Scientist: The target is sporulation protein YabP from Eubacteriales, possibly just one domain of it: MGFLEKLIRKKAPNGATAKRSRAMELHGQAIKYVTERVDENDNVVGRGGSISVRNGELLLFSSDKILLRADIASLDASYLLSGDGVVLTAPNLEEEGKERRYVAYFVYYRK

The starting design is a 69-residue minibinder: HSPAEIAGFKREVLKFVRNFREYIGETEEQLRQATSRKRRASLQSLIREDKTFLRGLWEAAQEMYAAMQ

Structure prediction before any mutation:
Amino acid sequence: MGFLEKLIRKKAPNGATAKRSRAMELHGQAIKYVTERVDENDNVVGRGGSISVRNGELLLFSSDKILLRADIASLDASYLLSGDGVVLTAPNLEEEGKERRYVAYFVYYRK
Amino acid sequence: HSPAEIAGFKREVLKFVRNFREYIGETEEQLRQATSRKRRASLQSLIREDKTFLRGLWEAAQEMYAAMQ
């Protein structure tokens, strides 16, 4: 966890601001691939892409499509313990609000 | 802390703050377009809370910069 992430946690935003802050951490993040758990198996449902935040929505682009479009107020975004990705749980507005739970794995760049 | 680590942290904070300010600006535009009392009140509260958080984050970042030197 980097200094910025630690600082955000220290300021302890709550409610809607906490969700918006988490979404802003993800904004612009390049995605390696996306999985969805079906029964006890993780299936790859998208490759490449990125996360964008706009107009109160988080968009997960992968495989040249909007795999998830979620109202940030209704989104749960929890980092994997490894830090390599994020679990996104939300009603998918692309699918008339069908609940979806995806794991999006990050592309890491060296600095 | 090294100068490079401090500079990297400063860049991360600036990027986050700029992006969040842009996002707040989008919410302010939604407020200007909203006609429902309930929606307007909700947006106003959200904008206020976001700005308060962001200002506190910025101030805490400045304190951390000083402590790292």

Where does it sit?

Colleague: Its two helices lie against the target's helical F3, L4, L7 and I8, continue past T17, R20, S21 and M24, and reach V53 and N55. All structures and binding outcomes here are predictions, with no measured affinity behind them. Each variant is compared with the parent, the best design so far.

Scientist: What does M64Q do in the binder's second helix?

Colleague: It outperforms the starting design in silico and becomes the parent. Methionine only grazes target L7, whereas glutamine rests against target F3, which may secure this end of the interface. Other contacts shift too, so the cause is uncertain: binder E49 gains a salt bridge to target R20, while binder Y23 and T27 lose their hydrogen bonds to it.

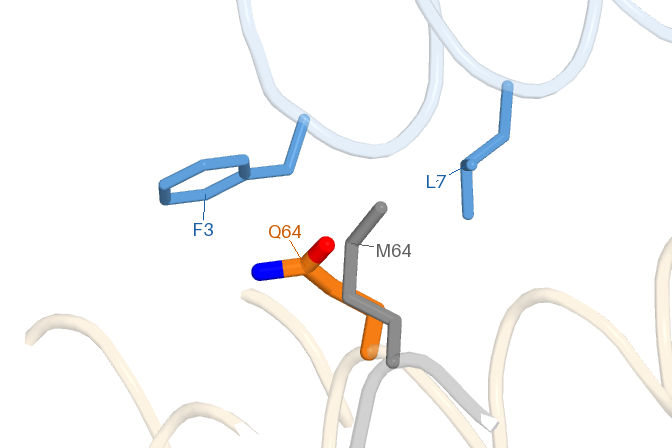
M64Q beside target F3 and L7, with the old side chain gray, the new one orange and target residues blue. Throughout, dashed lines are the polar contacts of just the one model drawn; the text follows the consensus of the predictions, so the two can differ.

Scientist: And F53S, in the same helix?

Colleague: It is expected to reduce affinity sharply. The parent's phenylalanine lies against target K11, A12, T17 and S21, and with serine there is no reliable placement of the binder. A small polar side chain probably leaves too much of that surface uncovered.

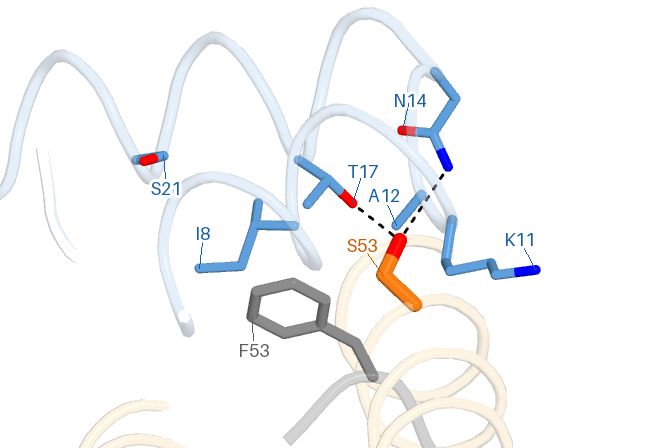
F53S with target I8, K11, A12, N14, T17 and S21.

Scientist: What about Q64E?

Colleague: Predicted affinity is essentially unchanged, so Q64 stays. Glutamate keeps the contact with target F3 and adds a salt bridge to target K10, while binder H1 and F9 lose some packing. Exposed charge pairs often earn little, because both partners are already well hydrated.

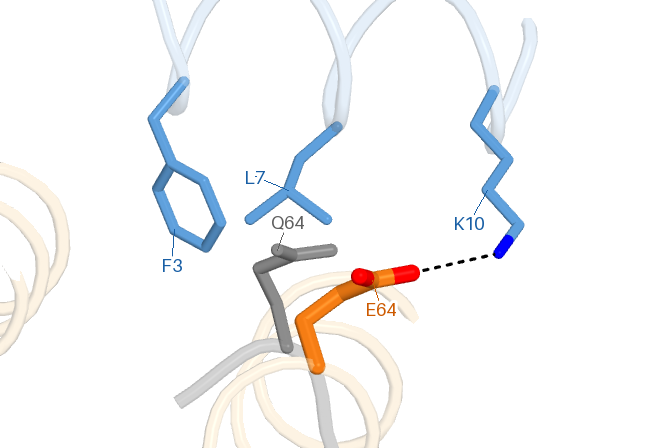
Q64E near target F3, L7 and K10.

Scientist: How does K38E fare?

Colleague: It ties with the parent in silico and is not kept. Neither side chain at this second-helix position makes a lasting contact with the target, which probably explains why reversing the charge matters so little.

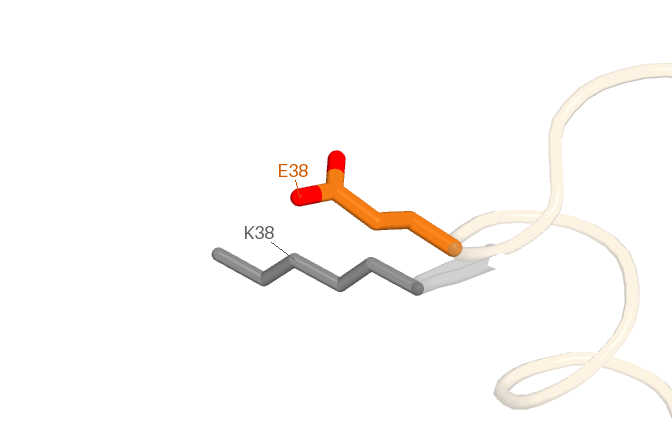
K38E, with no target residue near enough to draw.

Scientist: Suppose F53M and Q64K come together?

Colleague: The variant badly underperforms in silico. The parent's F53 covers the target patch around A12 and T17, and its Q64 meets target F3, but the variant has no dependable binding pose. Flexible methionine may be a poor substitute for a flat ring, and lysine could be repelled by target K10. Their effects cannot be separated.

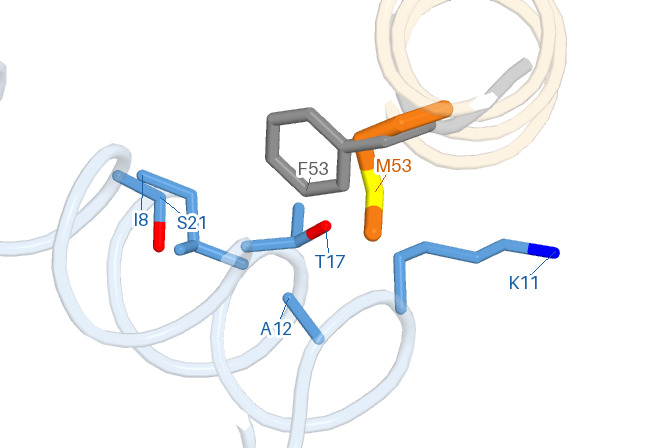
F53M, with the variant laid onto the parent's pose, beside target I8, K11, A12, T17 and S21.

Scientist: What happens with F16L and E49M?

Colleague: A large drop in affinity is expected. In the parent, F16 on the first helix spans target L4, I8, S21, M24 and E25, and E49 on the second pairs with target R20. The variant cannot be placed with confidence. Shrinking the ring, removing the charge, or both could be responsible.

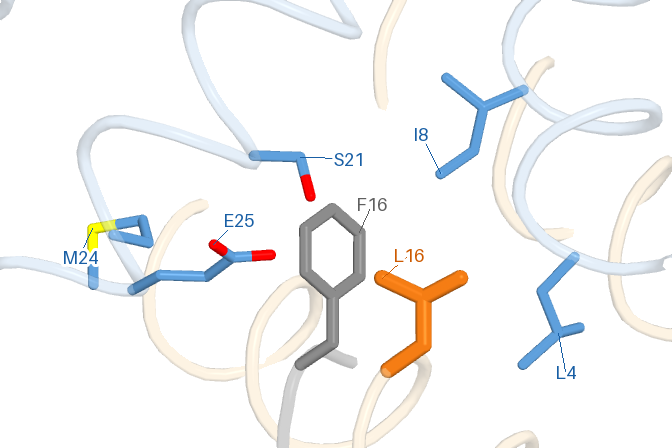
F16L among target L4, I8, S21, M24 and E25.

Scientist: And L46D, on the second helix?

Colleague: This mutation is expected to enhance affinity, and it is carried forward. Leucine hardly reaches target R20, while aspartate sits against it and forms a salt bridge. Closer contact, or simply a polar residue in polar surroundings, may explain the gain. The charge pair need not be the cause.

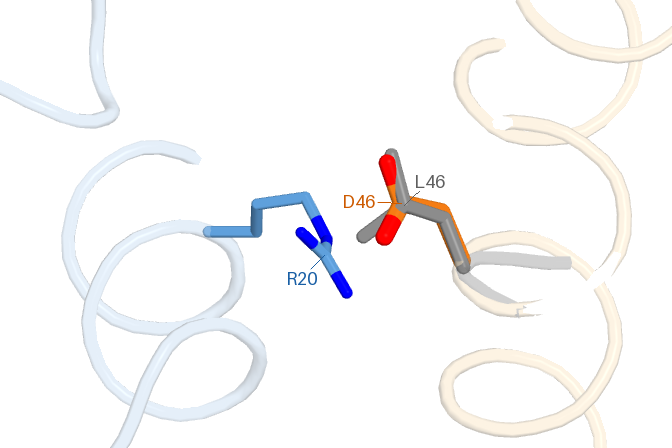
L46D next to target R20.

Scientist: What does F16V give?

Colleague: It underperforms the parent by a wide margin in silico. Valine still touches target L4 and E25 but loses I8, S21 and M24. Binder K15 and N19 gain hydrogen bonds to the target backbone, yet these apparently cannot make up for the space the ring leaves behind.

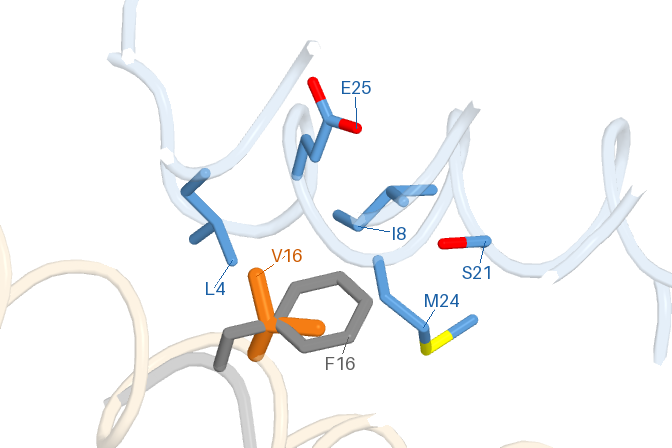
F16V with target L4, I8, S21, M24 and E25.

Scientist: How about Y23L with E49L?

Colleague: The pair is expected to reduce affinity. On the first helix, leucine at 23 keeps target R20 and M24 but loses tyrosine's reach to V53, G56 and I72. Leucine at 49 gives up the salt bridge to target R20 and the hydrogen bond to target T17, which it now only brushes. Either loss could account for the decline.

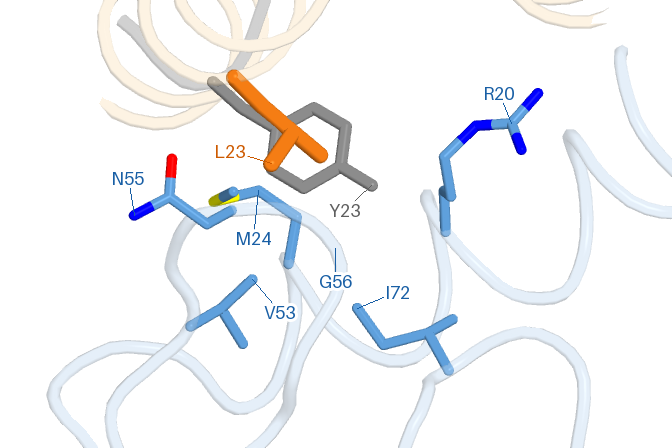
Y23L near target R20, M24, V53, N55, G56 and I72.

Scientist: And Y23F with Q62V?

Colleague: This variant outperforms the parent in silico, and both mutations are carried forward. Phenylalanine retains target R20, M24, V53 and I72, losing only G56. The parent's tyrosine makes no hydrogen bond to the target, so dropping its hydroxyl may suit this largely nonpolar patch. Position 62, on the second helix, has no persistent target contact before or after, but an indirect effect is possible, so neither mutation gets sole credit.

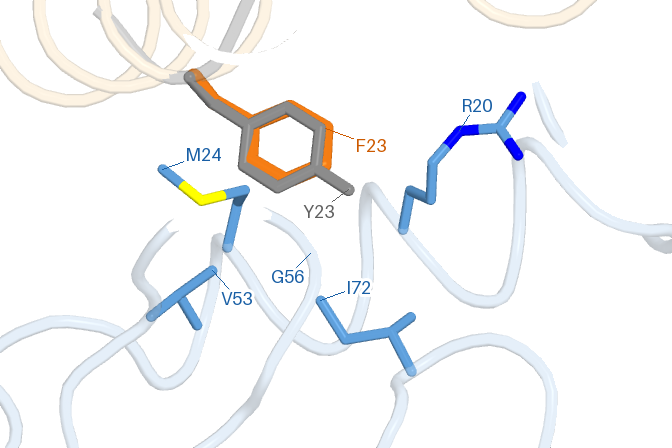
Y23F against target R20, M24, V53, G56 and I72.

Scientist: What comes of F16W?

Colleague: Predicted affinity falls steeply. Tryptophan keeps target L4, I8 and M24 and trades E25 for S21. Meanwhile binder F20 loses target S21, and the hydrogen bond to target T17 passes from binder E49 to D50. The larger ring may crowd its neighbors. Together with the valine result, this suggests a space closely matched to phenylalanine.

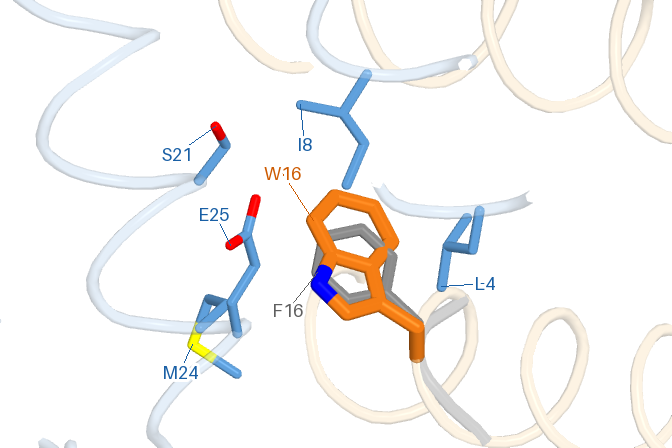
F16W amid target L4, I8, S21, M24 and E25.

Scientist: Does E12N, on the first helix, change anything?

Colleague: No real change in affinity is expected, and E12 stays. Glutamate sits near the like charge of target E5. Asparagine removes that pairing and just skims target L4. The repulsion is probably mild, perhaps screened by water.

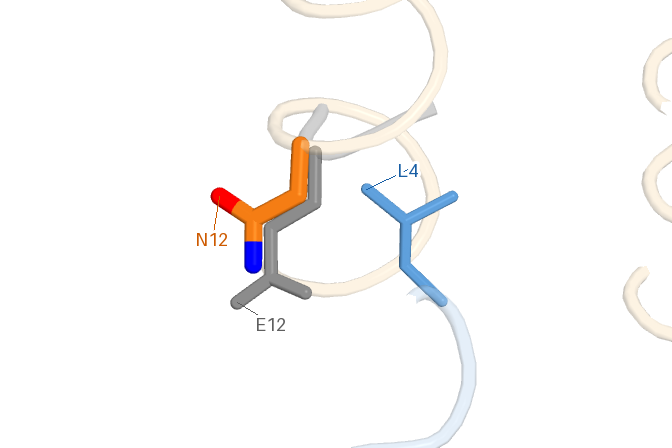
E12N beside target L4.

Scientist: What about Q64L?

Colleague: It performs on a par with the parent in silico, so glutamine remains. Leucine touches target L7 as well as F3. Glutamine, glutamate and leucine all reach F3 and fare alike, so that contact may matter more than polarity.

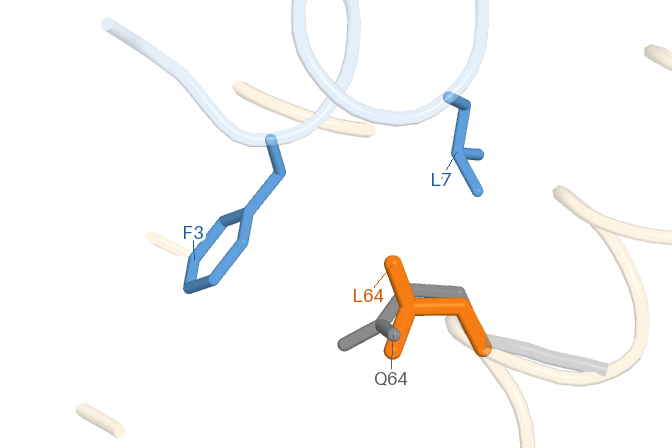
Q64L with target F3 and L7.

Scientist: And D46R?

Colleague: Predicted affinity holds about steady, and D46 is retained. Arginine still lies against target R20, but a like-charge pairing replaces the salt bridge, and binder E49 loses its hydrogen bond to target T17. So the salt bridge from 46 looks dispensable. Aspartate and arginine are both polar and both contact R20, which may be their advantage over leucine.

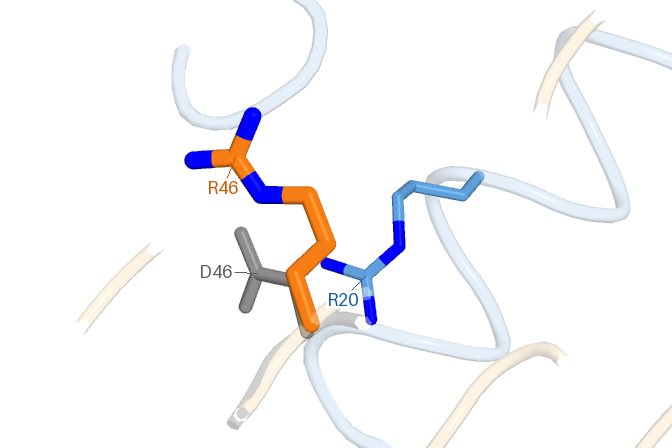
D46R alongside target R20.

Scientist: How does F20Y do, on the first helix?

Colleague: It comes out level in silico, leaving the parent as it is. Both rings rest on target S21 and M24, although binder F23 loses touch with target I72. There seems to be room for the hydroxyl, but no reward for it.

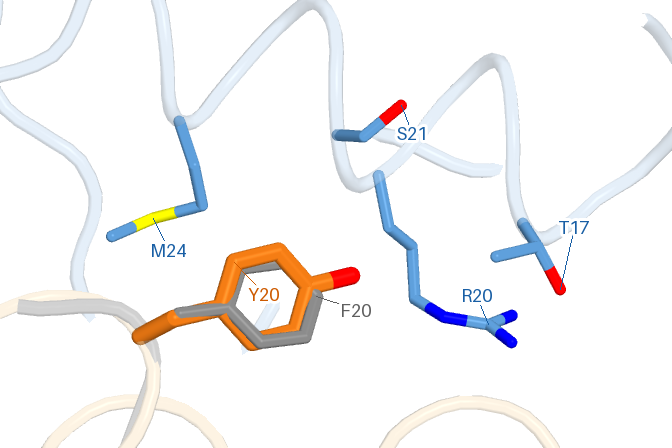
F20Y near target T17, R20, S21 and M24.

Scientist: And F20G with Q30Y, both on that helix?

Colleague: Together they are expected to reduce affinity greatly. Glycine loses target S21 and scarcely meets M24. Tyrosine at 30 keeps glutamine's hydrogen bond to the backbone of target N55 and adds packing there. The missing ring is the likelier cause, especially as glycine also destabilizes helices, but neither mutation appears alone.

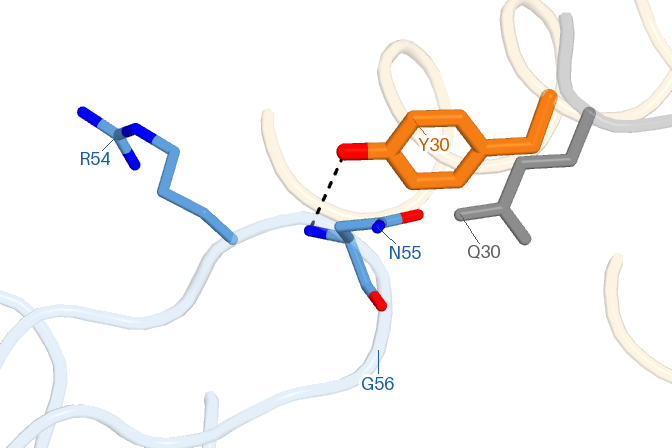
Q30Y beside target R54, N55 and G56.

Scientist: Which design is best overall?

Colleague: The one carrying M64Q, L46D, Y23F and Q62V. It far outperforms the starting design in silico, and its interface is predicted with confidence. Its sequence is: HSPAEIAGFKREVLKFVRNFREFIGETEEQLRQATSRKRRASLQSDIREDKTFLRGLWEAAVEQYAAMQ

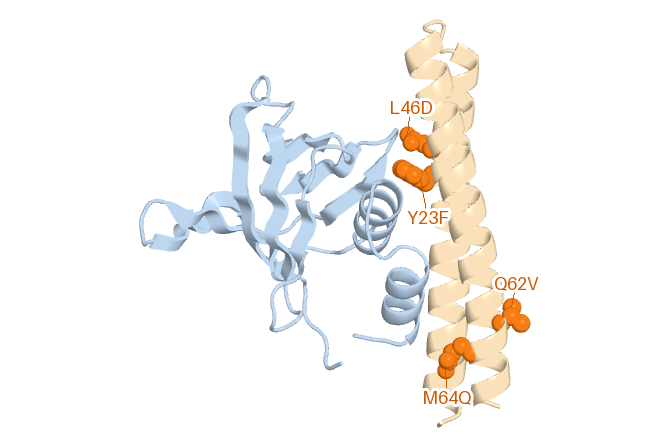
The final complex, with the target pale blue, the binder pale orange and side chains that differ from the start as orange spheres.

Scientist: So what does this target want from a binder?

Colleague: The predictions favor a row of well-fitted aromatic rings. Binder F16 covers target L4, I8, M24 and E25, and binder F53 covers the surface from target I8 to S21. Phenylalanine is preferred at both. Binder position 20 takes phenylalanine or tyrosine over target S21 and M24, and a ring at 23, phenylalanine in the best design, reaches target V53 and I72. Binder F9, L57, A60 and M68 cover the hydrophobic stretch at target F3, L4 and L7, though their contributions are untested. Position 64 accepts glutamine, glutamate or leucine against target F3.

Around target R20, the predictions favor polar side chains. Binder D46, E49 and D50 all form salt bridges with it, although 46 tolerates arginine too. The charges at binder 12 and 38 seem to matter little.

What they disfavor is a smaller or larger side chain at binder 16, or serine at 53. Less certainly, since these come from paired mutations, they argue against removing the rings at 20 and 23 or making 49 hydrophobic. An extra salt bridge or hydrogen bond does not by itself promise better predicted affinity, so the fit of the rings comes first.